Tuning a nanobody against a fungal P-loop hydrolase

The target is a P-loop containing nucleoside triphosphate hydrolase protein from the fungal group Agaricomycetidae, and the sequence used here may be just one domain of it. The site is a set of strands and adjoining loops, where hydrophobic patches lie among charged side chains.

Target sequence: MTLNLNHAANIYLAVTLPPASSYLQQPASLGLLHPAAAHVGQVGAMPDVQLVSVPKEEWEISEAKREEILAAFRAVGRVDVQAPKQRAKRGGDEL

The starting binder, a 125-residue nanobody: EVQLVESGGGLVQPGGSLRLSCAASGFTFSDSYMSWVRQAPGKGLEWIGRITPDSYTLYNPSLKSLVTISRDNSKNTLYLQMNSLRAEDTATYYCAKITLDVEYSYYDYGMVDYWGQGTTVTVSS

Co-folded model of the target and the binder:
């Protein structure tokens, strides 16, 4: 379940799929929705939440490019842009 | 300030039903992923399920037949319906606000931003 992320090189999008989505059967096809994007894997133990990577160089070209990429995925689900987290600080609350 | 306040707990007989509520404030509830978690006396936390802002649910498979999670975004309220309750369902039930975080599994609770104080359900004849 551990994804090997490189936040220095990539922006990550969490795509939450509706229950009727055909992408639930073949989530890797999410990588075909935009040429800059690649399917990474499932978020946690949630098969309806899939992670997609976009190289920072593509994401940072322009606001129009970012919106083009987001629109491709928003057509198929809810999109949440993932920011890097400091795991040790959040983990401290669990004991 | 974020607040999550659970209510509706109490004593119920085996085979009975109960609906718990969680009143949320201090954040945009309609944009938030929400979860229910329980803790039986002397036991660890047990994840019950998660509901998306659009009301799509995902349940712990071992509890799926027992529970239904719903939400009313107009009332900023999360619900847990429990049916066919058994003694082993005796626990404190917690409402939780979560933020998706690709670096956690949902069972390590690292995705939980805020916890409620809990409401206690006792299933006893």
């Amino acid at each position: 379940m551990t994804l090997n992320l490189n936040h220095a090189a990539n922006i990550y999008l969490a795509v939450t799929l509706p229950p009727a989505s055909s992408y639930l059967q073949q989530p890797a096809s999410l990588g075909l929705l935009h040429p800059a994007a690649a399917h990474v894997g499932q978020v946690g133990a949630m098969p309806d939440v899939q992670l997609v990577s976009v190289p920072k160089e593509e994401w940072e070209i322009s606001e129009a490019k970012r919106e083009e990429i987001l629109a491709a995925f928003r057509a198929v689900g809810r999109v949440d842009v993932q920011a890097p987290k400091q795991r040790a600080k959040r983990g401290g609350d669990e004991l | 300030e974020v607040q999550l306040v659970e209510s509706g707990g109490g004593l119920v007989q085996p085979g009975g039903s109960l609906r718990l509520s969680c009143a949320a404030s201090g954040f945009t509830f309609s944009d938030s992923y929400m979860s229910w978690v329980r803790q039986a006396p002397g036991k660890g936390l047990e994840w019950i399920g998660r509901i998306t802002p659009d009301s799509y649910t995902l349940y712990n498979p071992s509890l799926k037949s027992l529970v239904t999670i719903s939400r009313d975004n107009s009332k900023n309220t999360l619900y847990l319906q429990m049916n066919s309750l058994r003694a082993e369902d005796t626990a404190t039930y917690y409402c939780a606000k979560i933020t998706l975080d690709v670096e956690y599994s949902y069972y390590d609770y690292g995705m939980v931003d805020y916890w409620g104080q809990g409401t206690t359900v006792t299933v006893s004849s």

Numbering runs sequentially along each chain and follows no antibody scheme. All structures and binding outcomes here are predictions, with no experimental measurements behind them. Each trial mutates the reference, meaning the best binder so far, and is compared with it.

Trial 1 makes D108Y in the binder's CDR3 loop, where the aspartate has no lasting contact with the target. Is binding better after D108Y, or not?

Prediction: Not. It's worse. The variant cannot be placed on the target with confidence, and the contacts offer no explanation. The starting design remains the reference.

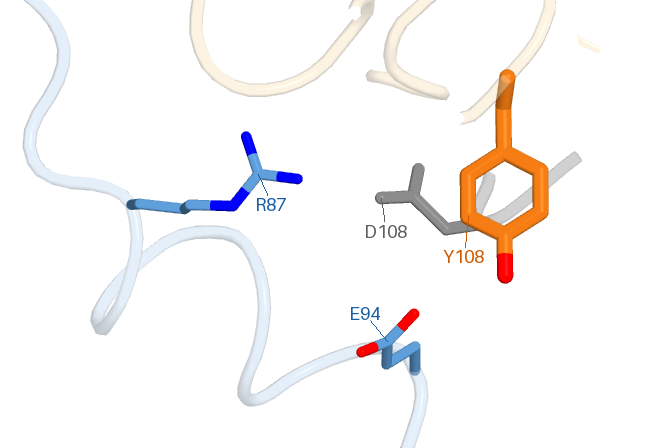
D108Y laid onto the earlier design's pose, with the old side chain gray, the new one orange, and target residues R87 and E94 blue. These views use one predicted model apiece and draw its polar contacts as dashes; the text follows the consensus of the predictions, so the two can differ.

Trial 2 is L58P+V102P. In CDR2, L58 rests on target M46 and P47. In CDR3, V102 nestles among target L5, V43, L51 and Q82, and its backbone hydrogen-bonds to Q82. What is the expected affinity change?

Prediction: A large decrease. No reliable binding mode emerges. Proline restricts the backbone and lacks an amide hydrogen, so it could distort either loop, but the two mutations cannot be judged separately.

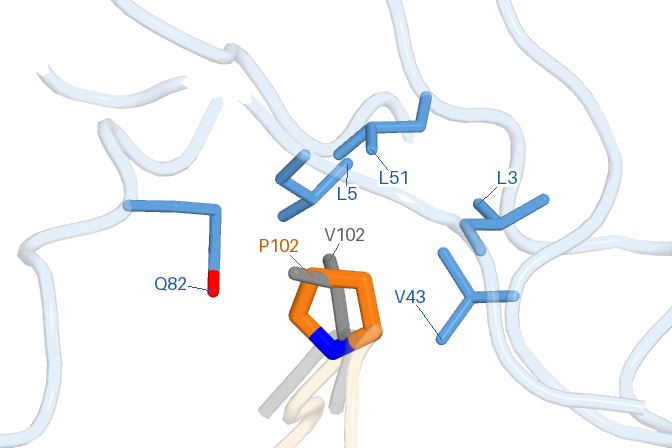
V102P with target residues L3, L5, V43, L51 and Q82.

Trial 3 makes Y33N in CDR1. The tyrosine lies against target T16 and R78 and hydrogen-bonds to T16 and D80. Is Y33N a neutral change as far as binding goes?

Prediction: No, it's detrimental. N33 keeps no steady hold on the target, and the binder shifts, bringing its Y106 against target L3. Asparagine can form hydrogen bonds, but is probably too short to reach the strands that the ring covers.

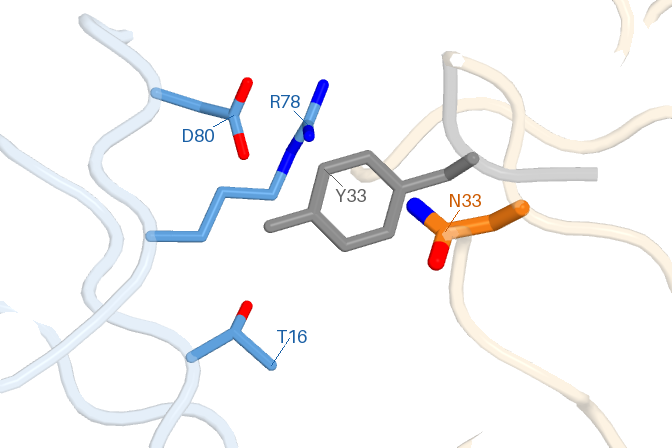
Y33N with target residues T16, R78 and D80.

Trial 4, R50N, replaces the CDR2 arginine that forms a salt bridge with target D48. Is this variant a stronger binder than the reference?

Prediction: No, far weaker. Its position on the target becomes uncertain. A short, neutral amide supplies neither the reach nor the charge of arginine, so losing the salt bridge is the likely cause.

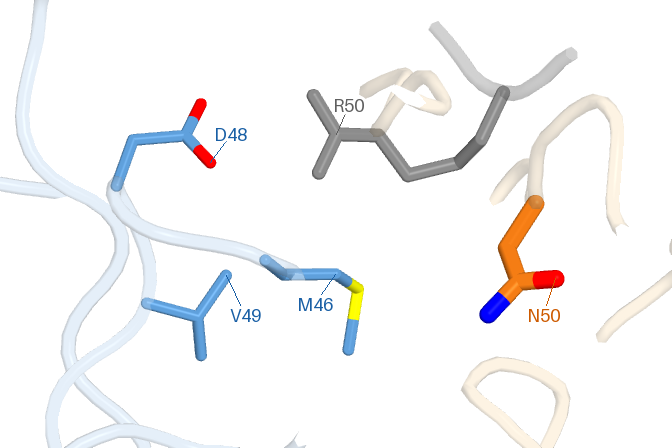
R50N with target residues M46, D48 and V49.

Trial 5 swaps the same partner of target D48 for isoleucine. Is binding better after R50I, or not?

Prediction: Not. It's far worse, again with no dependable pose. A polar and a hydrophobic replacement fare alike, which suggests that this position needs a positive charge facing the target's aspartate.

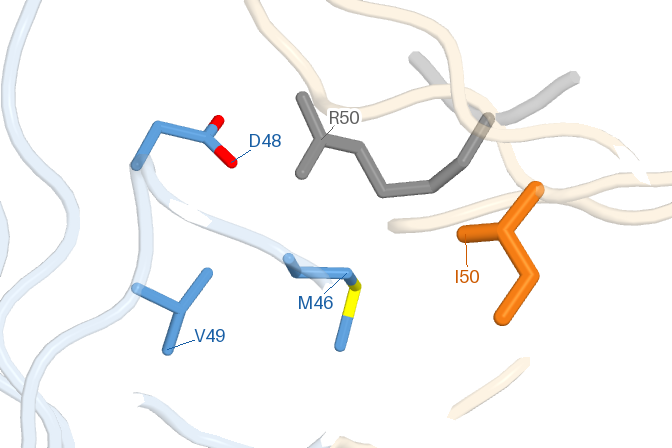
R50I with target residues M46, D48 and V49.

Trial 6 is D31F+V112D. The backbone of D31 in CDR1 hydrogen-bonds to target R78, while V112 in CDR3 has no regular target partner. What is the expected affinity change?

Prediction: A decrease. The complex is too uncertain to show new contacts. Removing an acid near an arginine could hurt, as could putting a charge in place of valine, and this pair does not say which matters.

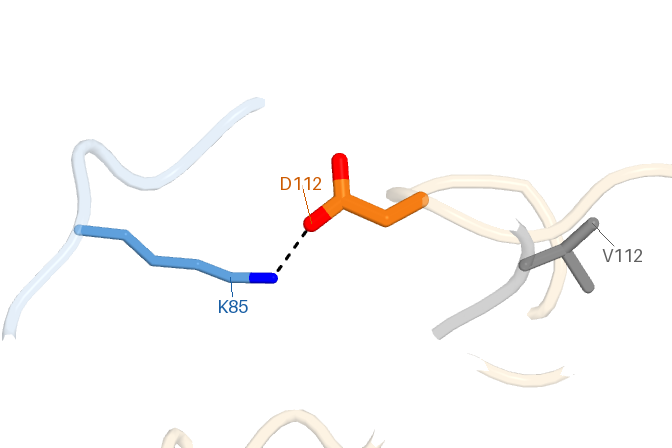
V112D with target residue K85.

Trial 7 changes only V112, trimming that noncontacting valine to alanine. Is V112A neutral for binding?

Prediction: No, it's detrimental, and no convincing pose results. Target contacts do not explain this. The valine may help support CDR3, an idea that also fits the variant containing V112D.

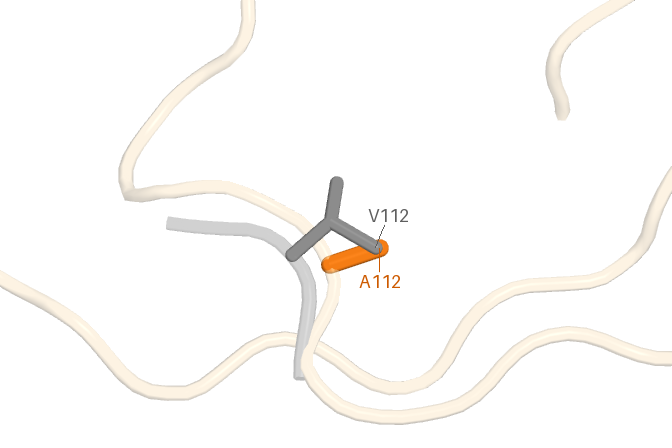
V112A, with no target residue close enough to draw.

Trial 8, Y33F, removes the hydroxyl from the binder tyrosine that contacts target T16, R78 and D80. Is this variant a stronger binder than the reference?

Prediction: No, about equivalent. F33 still leans on T16 but loses the hydrogen bonds. The pose shifts, with binder V37 and V112 meeting target L95, and binder M111 meeting target K89. Set beside Y33N, this suggests the ring matters more than the hydroxyl, although the new contacts may be compensating. The reference keeps Y33.

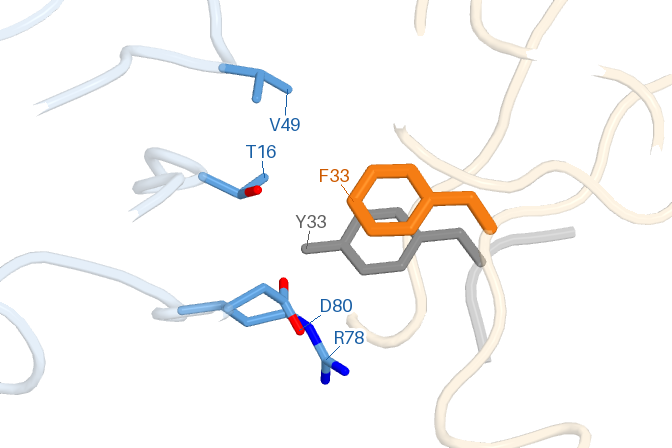
Y33F with target residues T16, V49, R78 and D80.

Trial 9 makes Y104I in CDR3, where the tyrosine only grazes target G44 and R87. Is binding better after Y104I, or not?

Prediction: Not. It's worse. Isoleucine brushes the same residues, but binder Y33 loses its packing against target R78. The cost may therefore be indirect, since little changes locally.

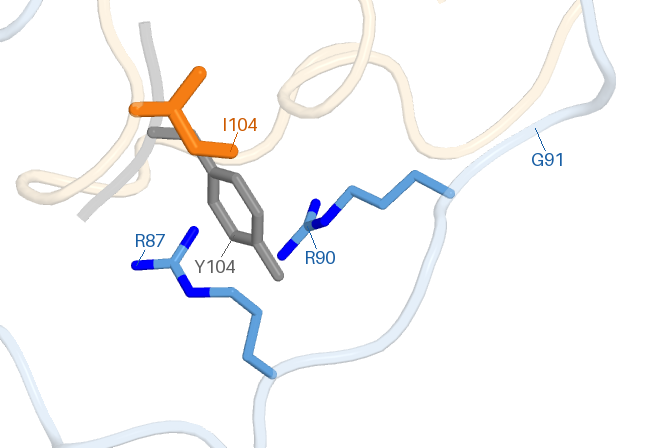
Y104I with target residues R87, R90 and G91.

Trial 10 makes Y56E in CDR2, replacing a ring that sits against target P18 and P19. What is the expected affinity change?

Prediction: A large decrease. The variant has no well-defined place on the target. Aromatic faces pack well against proline rings, and a flexible, charged glutamate is probably a poor cover for this nonpolar patch.

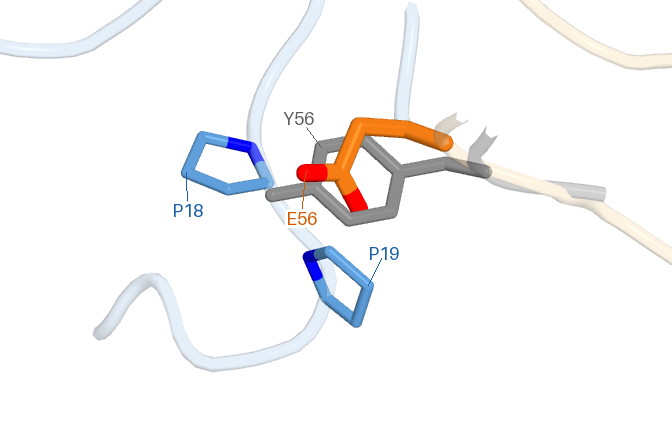
Y56E with target residues P18 and P19.

Trial 11, L58Y, enlarges the binder leucine that touches target M46 and P47. Is this a neutral change as far as binding goes?

Prediction: No, it's detrimental. With no trustworthy pose, the tyrosine's contacts are unknown. Its rigid ring may fit less easily than leucine in this version of the interface.

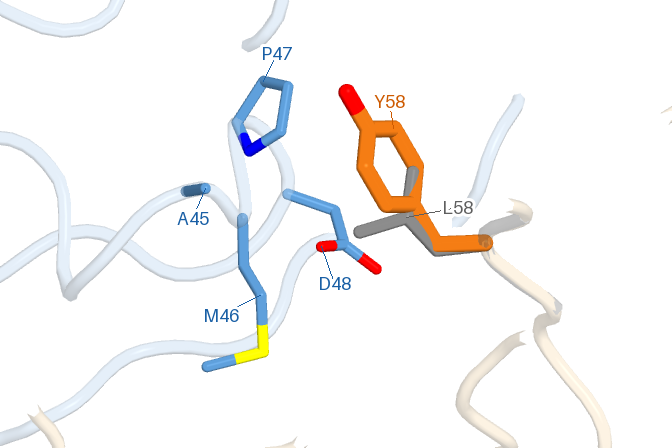
L58Y laid onto the earlier design's pose, with target residues A45, M46, P47 and D48.

Trial 12, V102F, puts a ring where the binder's valine meets target L5, V43, L51 and Q82. Is this variant a stronger binder than the reference?

Prediction: No, roughly equivalent. Phenylalanine keeps L5, L51 and Q82 and adds target H7, but gives up V43 and the backbone hydrogen bond to Q82. The patch seems to accept a larger hydrophobic group without rewarding it, and V102 stays.

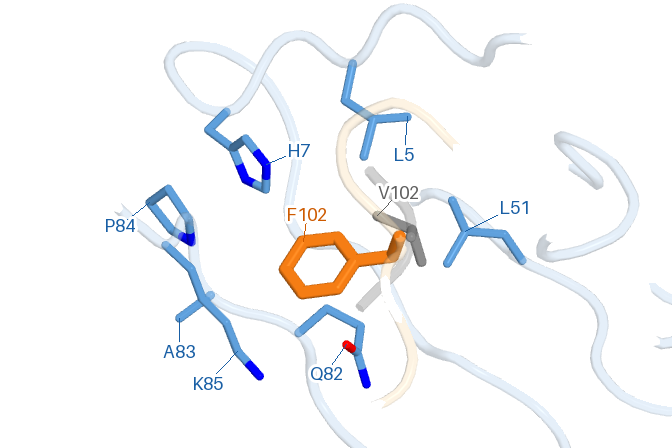
V102F with target residues L5, H7, L51, Q82, A83, P84 and K85.

Trial 13 makes T52V in CDR2, where the threonine lightly touches target T16 and D48. Is binding better after T52V, or not?

Prediction: Not. It's worse, and the binding mode is unresolved. Valine is nearly the same size but has a methyl in place of the hydroxyl. That hydroxyl may suit the polar surroundings or help shape the loop, though such faint contacts cannot settle it.

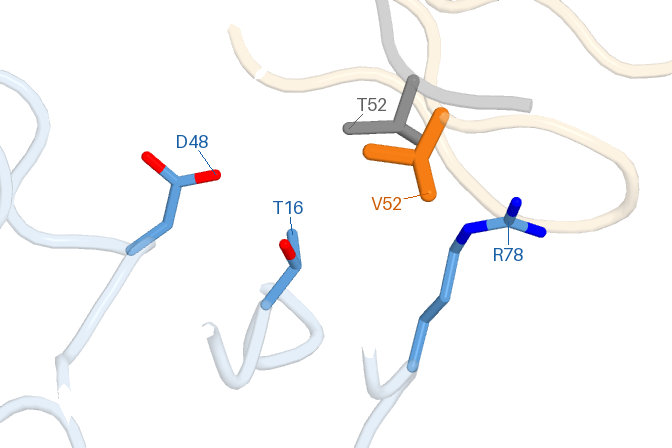
T52V with target residues T16, D48 and R78.

Trial 14, L58F, returns to the binder leucine lying on target M46 and P47. What is the expected affinity change?

Prediction: A decrease, with no reliable pose. Phenylalanine and tyrosine both fall short in this background, which points toward the ring's bulk or shape more than tyrosine's hydroxyl.

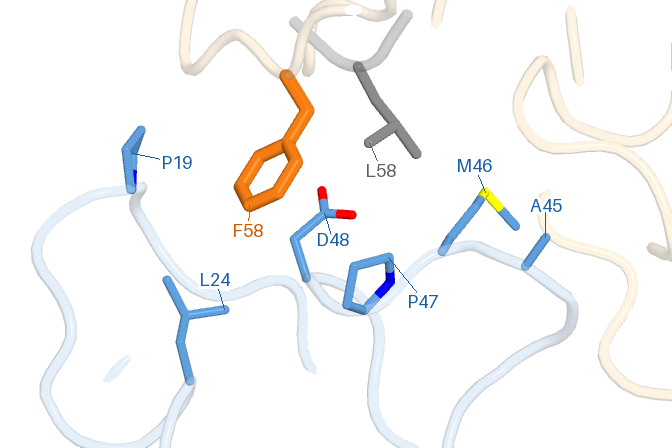
L58F with target residues P19, L24, A45, M46, P47 and D48.

Trial 15 is D54E+Y56W, both in CDR2. D54 hardly reaches target R78, and Y56 covers target P18 and P19. Is this pair neutral for binding?

Prediction: No, it's beneficial. E54 lies against R78 and forms a salt bridge with it. W56 keeps the prolines and spreads onto target T16, L17, G77 and R78. The pose shifts, and binder Y106 picks up target M46. A longer acid and a broader ring both plausibly help, but neither can be credited alone. This variant becomes the reference.

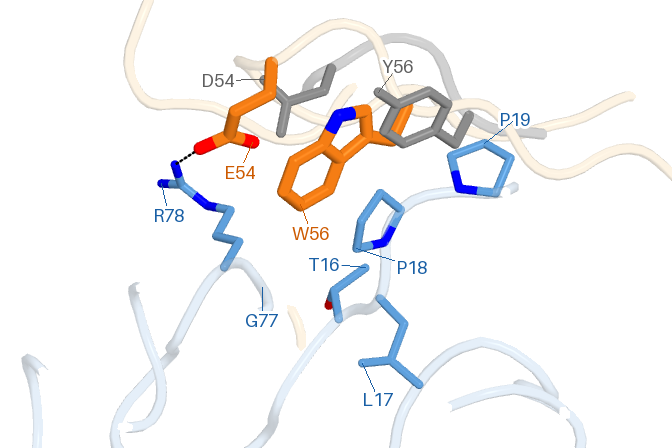
D54E+Y56W with target residues T16, L17, P18, P19, G77 and R78.

Trial 16 makes L58Y in the new reference, where the leucine touches target P47 and D48. Is this variant a stronger binder?

Prediction: No, about equivalent. Y58 hydrogen-bonds to the backbone of target L17 and rests on P19 and D48. As the pose shifts, binder Y33 gains a hydrogen bond to target R78, and binder Y106 trades target M46 for M1 and T2. The altered CDR2 apparently accommodates a ring that is costly in the starting design. The reference keeps L58.

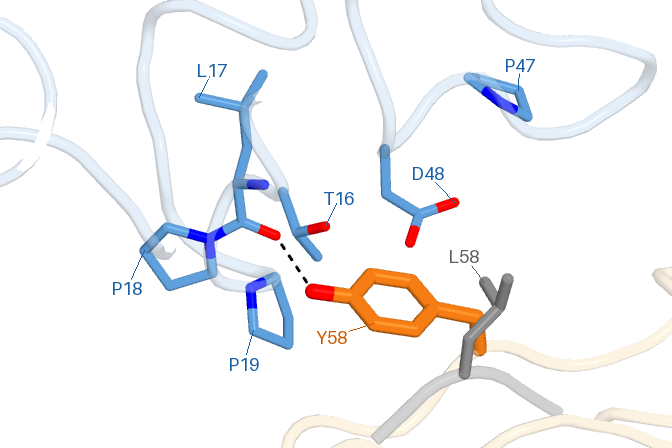
L58Y with target residues T16, L17, P18, P19, P47 and D48.

Trial 17 repeats D108Y, now on top of D54E+Y56W. The aspartate still has no steady target partner. Is binding better after D108Y, or not?

Prediction: Better, yes. Y108 settles against target M46, a methionine being a good partner for an aromatic ring. Binder V102 gains contact with target L5, while binder S105 meets target V43 and hydrogen-bonds to the backbone of G44. The same mutation hurts in trial 1, so its benefit probably depends on the pose that accompanies the CDR2 changes. D108Y joins the reference.

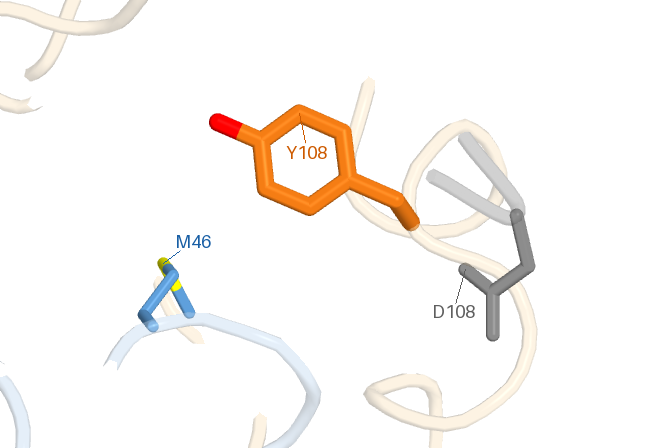
D108Y with target residue M46, the old binder laid onto the new pose.

Trial 18 is D31N+Y106N. In this reference, D31 in CDR1 only skims target R78, as Y106 in CDR3 does target M1. What is the expected affinity change?

Prediction: None to speak of. The backbone of N31 hydrogen-bonds to R78 and N106 contacts target L3, while binder Y108 loses target M46. Small gains and losses may cancel, and neither mutation is kept.

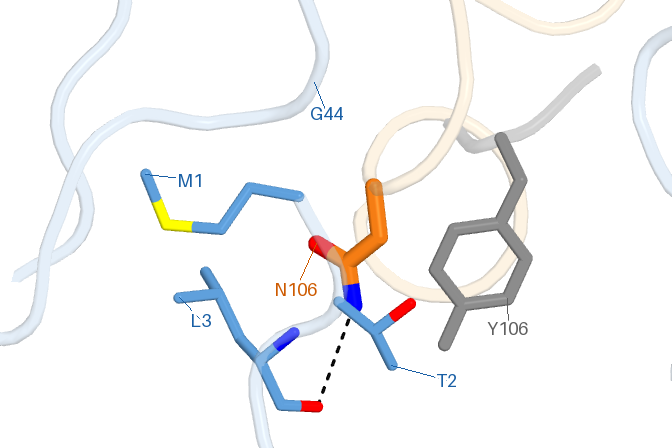
Y106N with target residues M1, T2, L3 and G44, the old binder laid onto the new pose.

Trial 19, Y107D, replaces a CDR3 tyrosine that makes no sustained contact with the target. Is this variant a stronger binder than the reference?

Prediction: Yes, stronger. D107 has no steady partner either. Binder E103 gains packing against target K85, while binder S105 loses its hydrogen bond to target G44 and binder Y108 leaves target M46. These contacts do not clearly explain the gain; an acid here may alter the loop's shape or complement the target's basic residues from a distance. Y107D is kept.

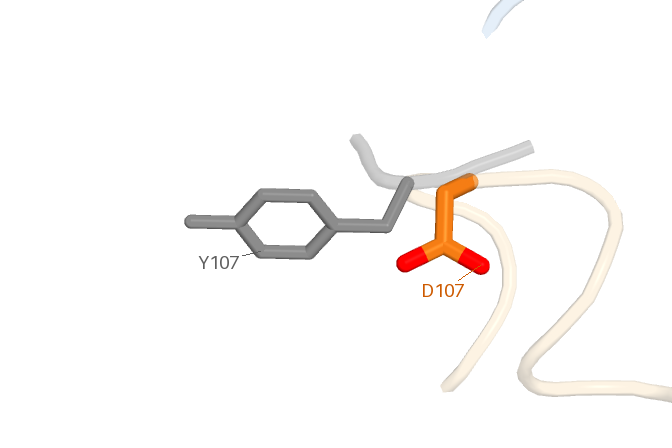
Y107D, with no target residue close enough to draw.

The best design overall is D54E+Y56W+Y107D+D108Y. It has a confidently modelled interface and is predicted to bind far better than the start.

Its sequence: EVQLVESGGGLVQPGGSLRLSCAASGFTFSDSYMSWVRQAPGKGLEWIGRITPESWTLYNPSLKSLVTISRDNSKNTLYLQMNSLRAEDTATYYCAKITLDVEYSYDYYGMVDYWGQGTTVTVSS

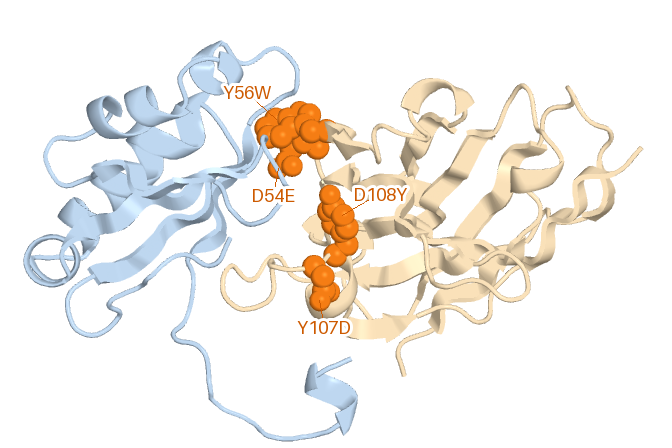
The whole final complex, with the target pale blue, the binder pale orange, and side chains that differ from the start as orange spheres.

So what does this target want? In CDR2, the predictions favor complementary charges and a broad aromatic face: arginine at binder position 50 for target D48, and glutamate at 54 for target R78 together with tryptophan at 56 over target P18 and P19. Threonine is preferred to valine at 52, and nothing tried beats leucine at 58. In CDR1, they favor an aromatic ring at 33, beside target T16.

In CDR3, the modelled interface is largely hydrophobic. Binder L100 and M111 cover target M46, V102 fills the patch around target L5, V43 and L51, and the backbones of L100 and V102 hydrogen-bond to target Q82. Phenylalanine is tolerated at 102. With the CDR2 pair in place, the predictions also favor tyrosine at 108, which ends up against target A45, and aspartate at 107.

The changes to avoid, by these predictions, are removing the charge at binder position 50, putting an acid at 56, losing the ring at 33 and introducing prolines at 58 and 102 together. Y104 and V112 are worth keeping too, however little they touch at first. Rings at 58 and 108 are costly in the starting design, so they are best judged alongside the rest of the interface.